# Binder Chemistry at the Loop-Lined Face of a Sugar Phosphate Isomerase/Epimerase

## The target and its site

The target was a sugar phosphate isomerase/epimerase from Planctomycetota, and the chain studied may be a single domain of it. Both the structures and the binding outcomes described here were produced by a structure prediction model; none was measured in the laboratory.

Target sequence: MKLDQLAFSTNAFKQTDVFDAVKTLAKIGYRGVEIMADKPHMRPDTFTDAEADQLRKLIEDLGLSVSNVNAFTGFCFADGDTYHPTWVEADPRKRQQRIDHTRRAIELTARLGCKNISLQPAGPYMGRDVDALYTQFAEGIAACIDTAKACGVSLNVEPEPGLLIERSDQFMRLKRDFFADEPIVQMNSDLGHFYCVREDPATVLRNHADVTRHVHIEDIVAERVHQHLVPGEGAMDFAGIFAALDEINYDGFVTVELYPYTSTAGDVAQRAYDHLAPLIVKK

The site was formed mostly by target loops. It offered aromatic residues (F75, Y83, Y125, Y259), acids (D81, E160, E166), bases (K14, R128, R167) and exposed backbone around G80, G127, G162 and H226. The binder was an 87-residue minibinder.

Starting sequence: MTELEELLNELRKQAGAFLKEIEQIVEKYRKAAEKYEDLNKLTEEMQFEFMDVVKEVIKENGLTPDQSIQIQKAAAIAVRRVEDKRR

Computed backbone of the complex, before any changes:
Amino acid sequence: MKLDQLAFSTNAFKQTDVFDAVKTLAKIGYRGVEIMADKPHMRPDTFTDAEADQLRKLIEDLGLSVSNVNAFTGFCFADGDTYHPTWVEADPRKRQQRIDHTRRAIELTARLGCKNISLQPAGPYMGRDVDALYTQFAEGIAACIDTAKACGVSLNVEPEPGLLIERSDQFMRLKRDFFADEPIVQMNSDLGHFYCVREDPATVLRNHADVTRHVHIEDIVAERVHQHLVPGEGAMDFAGIFAALDEINYDGFVTVELYPYTSTAGDVAQRAYDHLAPLIVKK
Amino acid sequence: MTELEELLNELRKQAGAFLKEIEQIVEKYRKAAEKYEDLNKLTEEMQFEFMDVVKEVIKENGLTPDQSIQIQKAAAIAVRRVEDKRR
């Protein structure tokens, strides 16, 4: 892994607009930025093509690239109802809302010159039939494939603790059963998520290099509680992670994700850079 | 009731740094649940009702957006962990 593969998500910068967030990240030294496809940044339902062109130009003028578009939602659809509407709502009209929202987010992703969008791994399954939920999720993803192919954007499902797909083997179930011959459906590997569910991040990277299109990192406490921490403040082995990324010849971005730090976003972005950059350079 | 208590305890475990707000949520939900006489199982409807109670308590206590996101994610984990034991 090289220092120019280190990126930071704008989802920490929920008190500033996306243009100012990107400028701050460039000044710190990040070479990639992930764009949050949610309020107050790039909401798919209100962000225009002209705004996307302006954002892309700013990013390129600063010497940056877009690492990923993050299509997880906390605010955009349901006024702070995290994840909702999910891919697996009981109401098919709500499932269609997620599909339409995602199709527009894919178009904006391409307009930014980005090849990666990360997607919620269905949703909370709430005691429902797991097999039926995999089918509903797969149908929703399939409804986005033509848009993704037309735009050249990889649909990267991100396993997350508490949702239908939280482990790497559960993503591989989805892939095997519904998308075995569909290379546009792949995985966004959030290494802290895997740590929280007792998977070893370096092992997941080695085992699933062929489906990993984008990587998220954050620190996690030794107790594996799902709360994103500033790198250096938890138990994550970033040196081991970077060694595994070298072993698999990973050439994408690795994006730091610190969404719980809205009031101190610039400070934690700097602290994360200061901790991680020496570990990458010393290799 | 055992499953409800287990669900509330898992929420407490997963929420991390929000202990005081979580204890308020747990206590309010426990008081609301006292009107339900048969909580011997956690059904889909009860799991949705639990998530609705979490959202109402977030609104009543004026949690920040970051706290709201964090507790909703913690609640999803709590539900998943109780359901995994049932399967």

Two binder helices made most of the modelled contacts. On helix 3, Q47, F48 and M51 lay against target M126, while K55 paired with target D81. Helix 4 ran from D66, near target K14, to D84, near target Y125. Each mutant below was compared with the parent sequence, meaning the best design up to that point.

## The C-terminal end of helix 4

The first mutant carried E83→T and D84→N. Seemingly, its predicted affinity for the target, compared with that of the parent sequence, was far lower, and the parent was kept. Binder E83 had packed on target Y125 and G127, and D84 had hydrogen-bonded to Y125 while lying close to the like-charged E166. The model gave no reliable placement for the mutant. Both mutations removed a negative charge, which may have mattered, but their effects could not be separated.

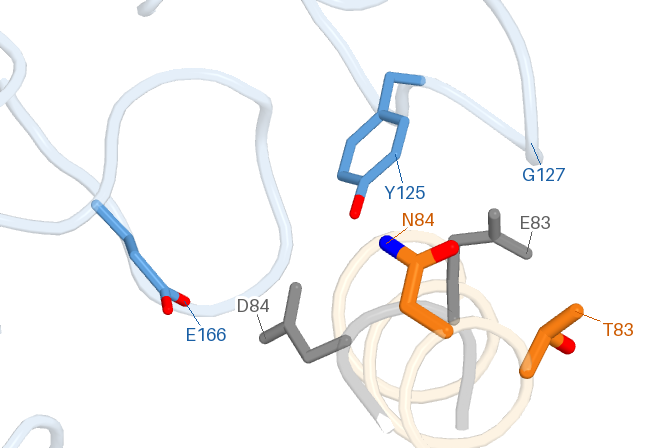
In this close-up of E83→T and D84→N, laid onto the parent pose, the old side chains are gray, the new ones orange, and target residues Y125, G127 and E166 blue. Here and below, any dashes link polar atoms that lie close in one sampled model; the text counts only contacts that most of the models share.

The next mutant combined A76→L with V79→I. It showed strongly reduced predicted binding to the target and was not carried forward. In the parent sequence, A76 had touched target P124 and V79 had touched M126. No dependable pose was obtained for the pair. Both new side chains were larger, so crowding was a possible cause at either position.

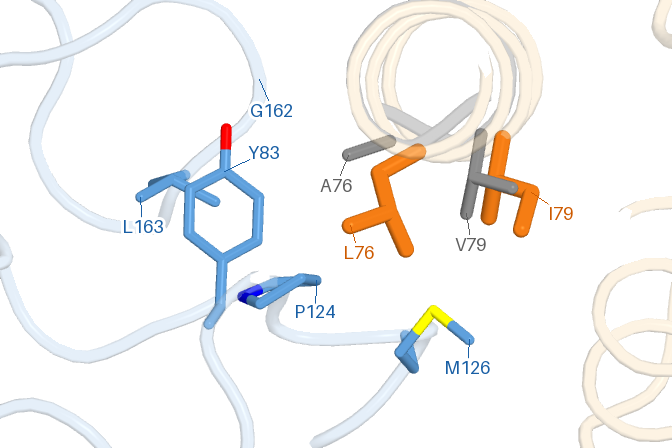
A close-up shows A76→L and V79→I laid onto the parent pose, with target residues Y83, P124, M126, G162 and L163.

G16→T and E83→V were then introduced together. For the binder in complex with the target, this was predicted to be a severely affinity-reducing change, and the parent sequence stood. G16, in a binder loop, had only grazed target V225, whereas E83 had packed on Y125 and G127. The mutant's contacts could not be assigned with confidence. Replacing charged E83 with a hydrophobic residue was the more likely source of the loss, though this pairing did not prove it.

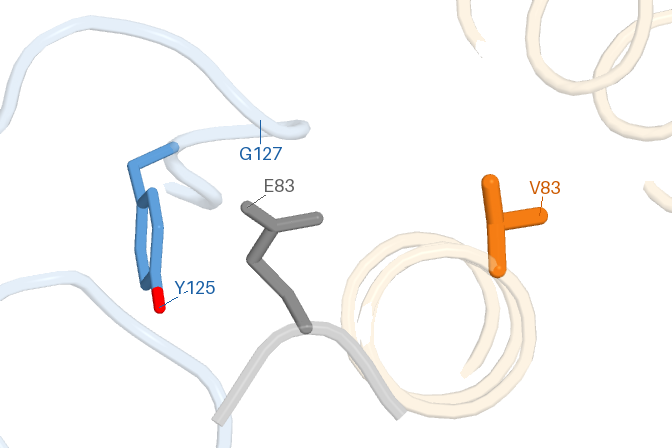
A close-up shows E83→V laid onto the parent pose, with target residues Y125 and G127.

## The N-terminal half of helix 4

Another mutant joined G16→Y with Q70→I. With these mutations, predicted binding came out far weaker than for the parent sequence, which was retained. The side chain of Q70 had hydrogen-bonded to the backbone of target H226 and packed on Q227; isoleucine cannot form such a hydrogen bond. That loss may have contributed, but the bulky tyrosine at position 16 was an equally open explanation, and the model offered no trustworthy pose.

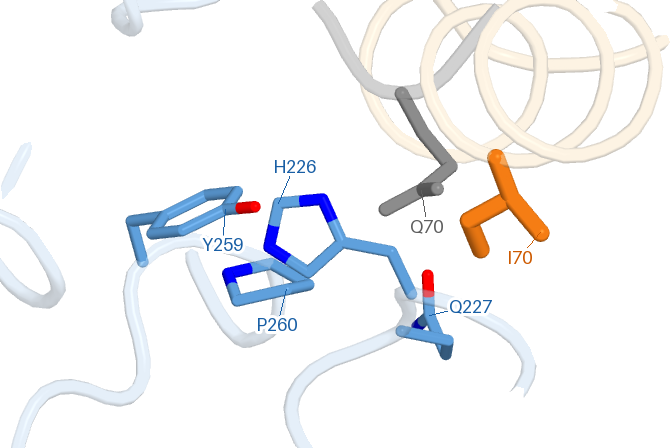
A close-up shows Q70→I with target residues H226, Q227, Y259 and P260.

D66→S was made alone. The change seemed to hurt predicted binding badly, and the parent sequence remained in place. D66 had formed a salt bridge with target K14, packed on P260, and hydrogen-bonded to both the side chain and the backbone of T262. Serine is polar but uncharged, so the loss of the ionic pairing with K14 was the simplest inference. The mutant itself had no well-defined pose.

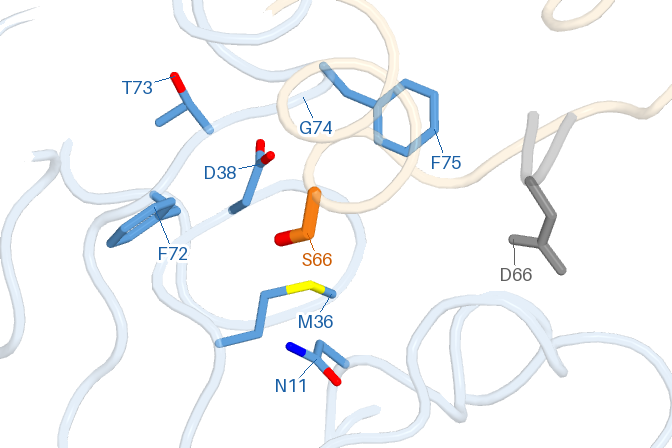
A close-up shows D66→S laid onto the parent pose, with target residues N11, M36, D38, F72, T73, G74 and F75.

## The middle of helix 4

I77→V was also a single mutation. Seemingly, the variant's predicted affinity for the target, compared with that of the parent sequence, was far higher, and it became the new parent. I77 had packed on target P161, G162 and H226; V77 kept only P161. Elsewhere, the backbone of A15 gained a hydrogen bond to target Q227 and the E83 side chain gained one to the backbone of G127, while E83 lost its packing on G127 and R87 lost a hydrogen bond to the backbone of R128. This mixed exchange did not explain so large a gain, although the smaller side chain may have fitted more easily.

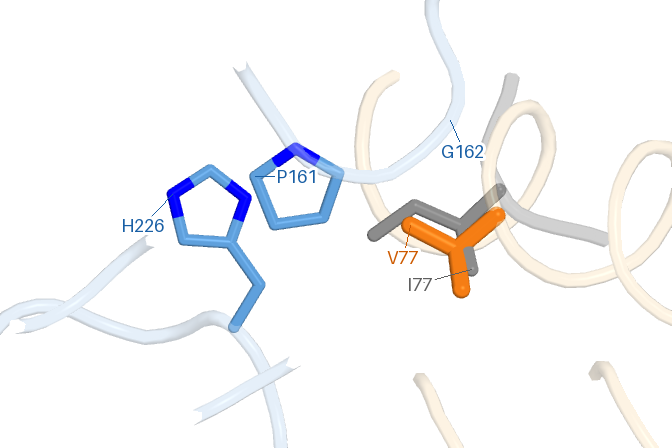
A close-up shows I77→V with target residues P161, G162 and H226.

A15→M and K73→F followed as a pair. The mutant showed reduced predicted binding to the target, and the parent sequence was kept. M15 made no lasting contact, and the backbone hydrogen bond from position 15 to target Q227 disappeared. F73 packed on target F72, T82, Y83, H226 and Y259, but it could not keep lysine's salt bridge with E160. V79 also gained contact with M126. The added aromatic packing apparently did not make up for the lost polar contacts, though the two mutations shared the result.

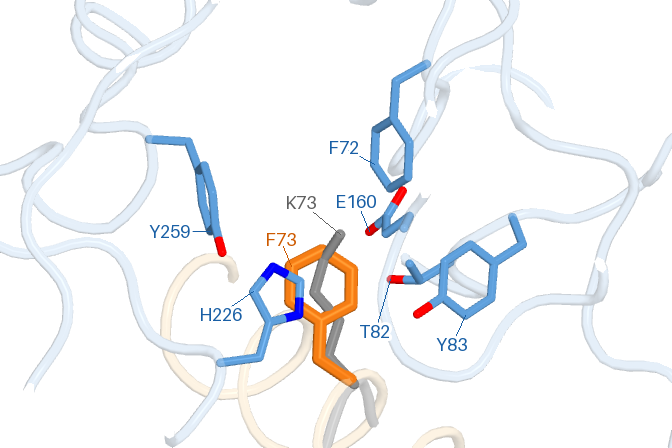
A close-up shows K73→F with target residues F72, T82, Y83, E160, H226 and Y259.

A76→P was examined by itself. For the binder in complex with the target, it was predicted to be a strongly affinity-reducing change, and it was set aside. A76 now packed on target Y83, a contact that could not be traced reliably in the mutant. Proline is poorly suited to the middle of a helix, so damage to helix 4 was the likely reason.

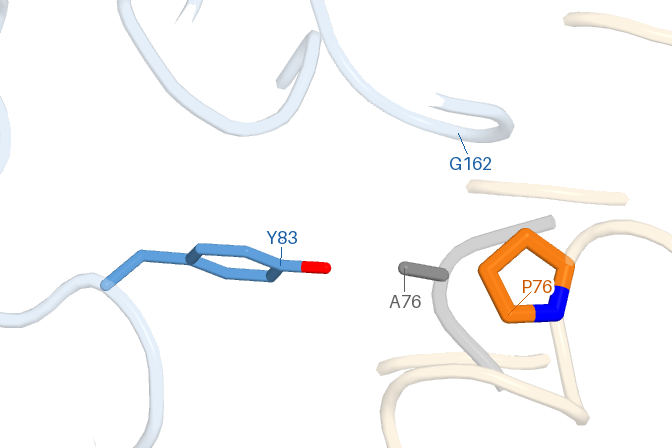
A close-up shows A76→P with target residues Y83 and G162.

At the same position, A76→Q was introduced alone. With it, predicted binding came out weaker than for the parent sequence, which was again retained. Q76 kept contact with target Y83, added packing on P124 and G162, and hydrogen-bonded to the backbone of G162. However, the A15 backbone lost its hydrogen bond to Q227, and E83 lost its own to the backbone of G127. The longer side chain may therefore have gained local contacts at the expense of others.

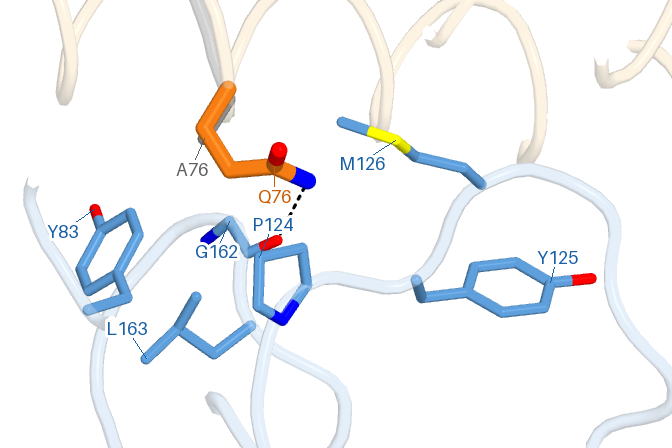
A close-up shows A76→Q with target residues Y83, P124, Y125, M126, G162 and L163.

## The charged positions facing Y125 and E166

E44→Y and R80→Y were combined next. The change seemed to hurt predicted binding severely, so the parent sequence was unchanged. E44 had only lightly approached target M126 and R128. R80 had packed on Y125, G162 and E166, formed a salt bridge with E166, and hydrogen-bonded to the backbone of L163 and L164, despite lying near the like-charged R167. Tyrosine could not replace that positive charge, a probable contributor, although no clear pose emerged and E44→Y was not isolated.

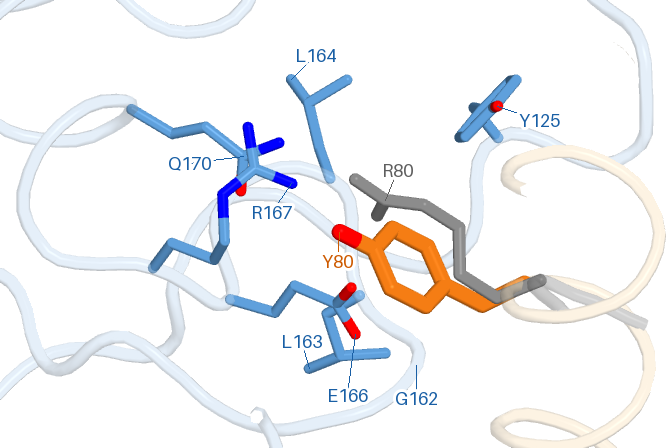
A close-up shows R80→Y laid onto the parent pose, with target residues Y125, G162, L163, L164, E166, R167 and Q170.

E83→M was tried without a partner. Seemingly, the variant's predicted affinity for the target, compared with that of the parent sequence, was far lower, and it was not adopted. E83 had packed on target Y125 and hydrogen-bonded to the backbone of G127. Methionine offered length but neither charge nor comparable hydrogen bonding, which was a plausible reason that the model found no convincing pose.

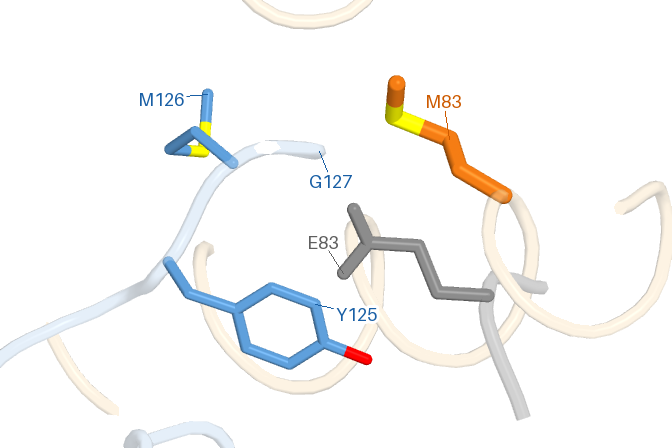
A close-up shows E83→M laid onto the parent pose, with target residues Y125, M126 and G127.

R80→K, again a lone mutation, preserved the positive charge. The variant nevertheless showed greatly reduced predicted binding to the target, and the parent sequence was kept. No secure placement was available for comparison with R80's contacts to Y125, G162, L163, L164 and E166. Charge alone was evidently not enough in the model; arginine's greater hydrogen-bonding capacity may have been needed.

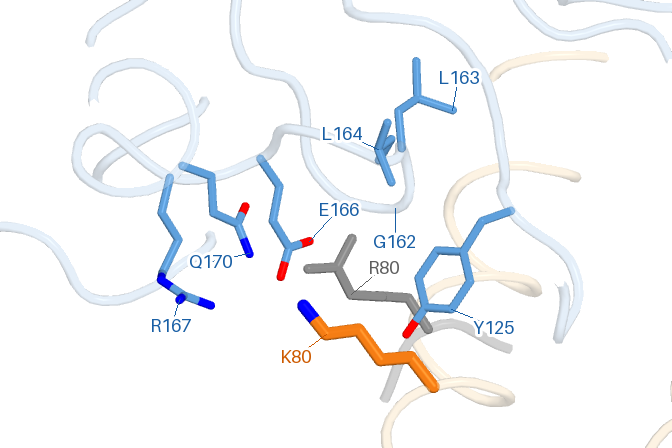
A close-up shows R80→K laid onto the parent pose, with target residues Y125, G162, L163, L164, E166, R167 and Q170.

## Position 76 and its surroundings

A17→D and A76→V were made together. For the binder in complex with the target, the pair was predicted to be an affinity-enhancing change, and it became the new parent sequence. Position 17 merely skimmed target Q227 before and after. V76 kept the packing on Y83 and added G162. This small hydrophobic gain was a reasonable explanation, but a contribution from D17 could not be excluded.

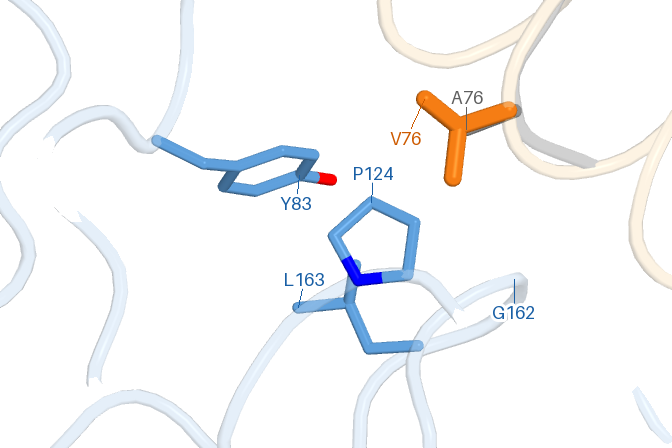
A close-up shows A76→V with target residues Y83, P124, G162 and L163.

A74→R was then paired with R87→Q. With these mutations, predicted binding came out far weaker than for the parent sequence, which was retained. R74 acquired a hydrogen bond to and packing on target Q227, Q70 also packed there, and Q87 replaced packing on Y125 with a hydrogen bond to it. Against this, K73 lost a hydrogen bond to Y259, and E83 lost its bond to the backbone of G127. These contacts did not fully account for the size of the drop.

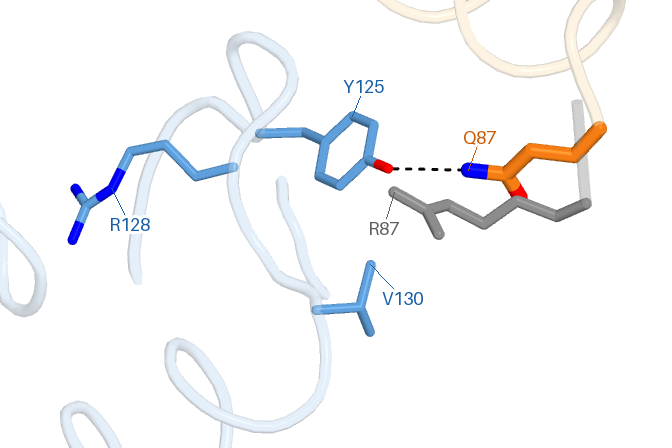
A close-up shows R87→Q with target residues Y125, R128 and V130.

Q70→M and V77→D formed the following mutant. The change seemed to hurt predicted binding severely, and the parent sequence stayed. Q70 had hydrogen-bonded to the backbone of target H226 and to Y259 and had packed on P260; V77 had packed on P161. Neither replacement held a steady contact, and the binder adopted a different pose. Putting a charge at the hydrophobic position 77 and removing polarity at position 70 were both plausible causes.

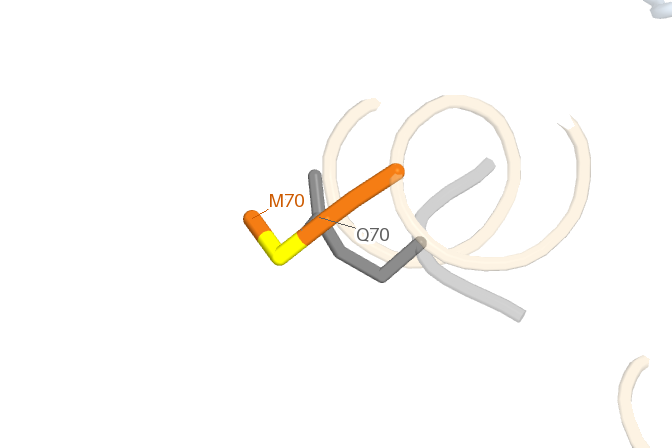
A close-up shows Q70→M with the old binder laid onto the new pose, where no target residue is close enough to be drawn.

The last mutant carried K73→R and R87→Q. Seemingly, its predicted affinity for the target, compared with that of the parent sequence, was about the same, so the parent was not replaced. R73 preserved the salt bridge with target E160, the hydrogen bond to Y259 and packing on Y83 and Y259, exchanging T82 for H226. Q87 lost R87's contact with Y125, while the D17 backbone gained a hydrogen bond to Q227. The retained positive charge at position 73 probably helped to preserve binding.

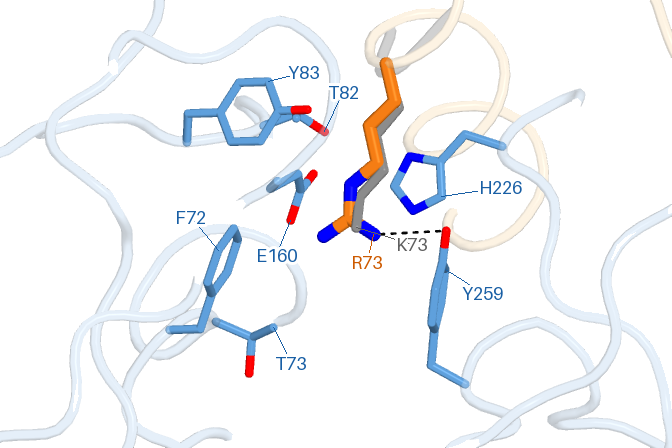
A close-up shows K73→R with target residues F72, T73, T82, Y83, E160, H226 and Y259.

The best design overall was therefore the parent sequence carrying I77→V, A17→D and A76→V, predicted to bind far better than the starting design.

Final sequence: MTELEELLNELRKQAGDFLKEIEQIVEKYRKAAEKYEDLNKLTEEMQFEFMDVVKEVIKENGLTPDQSIQIQKAAVVAVRRVEDKRR

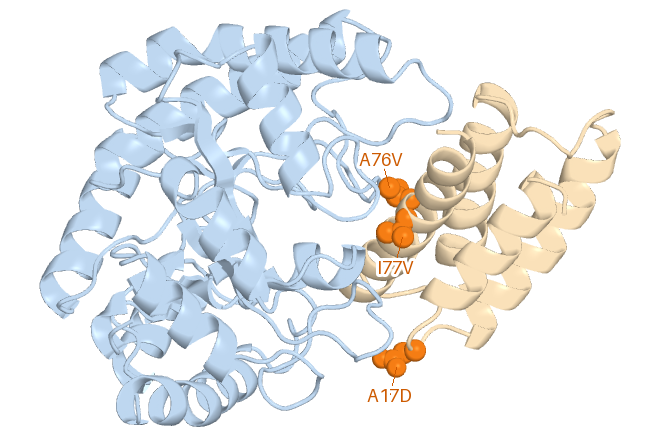
The whole final complex is shown with the target in pale blue, the binder in pale orange, and the side chains that differ from the start as orange spheres.

## What this target wants from a binder

The predictions favored a helix 4 with polar and charged residues at defined points around a small hydrophobic centre. Aspartate was favored at position 66, facing target K14 and T262. Arginine was favored at 80, where even lysine failed, and glutamate at 83, where threonine, valine and methionine all fared far worse, methionine by itself. Position 73 appeared to need a positive charge near target E160, since arginine was tolerated in a pair. Glutamine at 70 was probably valuable for its polarity, but both hydrophobic replacements there came with other mutations.

At position 77, valine was clearly preferred to isoleucine, and aspartate appeared unsuitable. Position 76 seemed to favor a compact hydrophobic residue: valine accompanied a gain, glutamine weakened binding and proline was highly unfavorable, while leucine failed only in combination. R87 looked replaceable, given the neutral pair that contained R87→Q. On helix 3, the contacts of Q47, F48 and M51 with target M126, and of K55 with D81, were present in the final model but were never varied, so their importance remained an inference.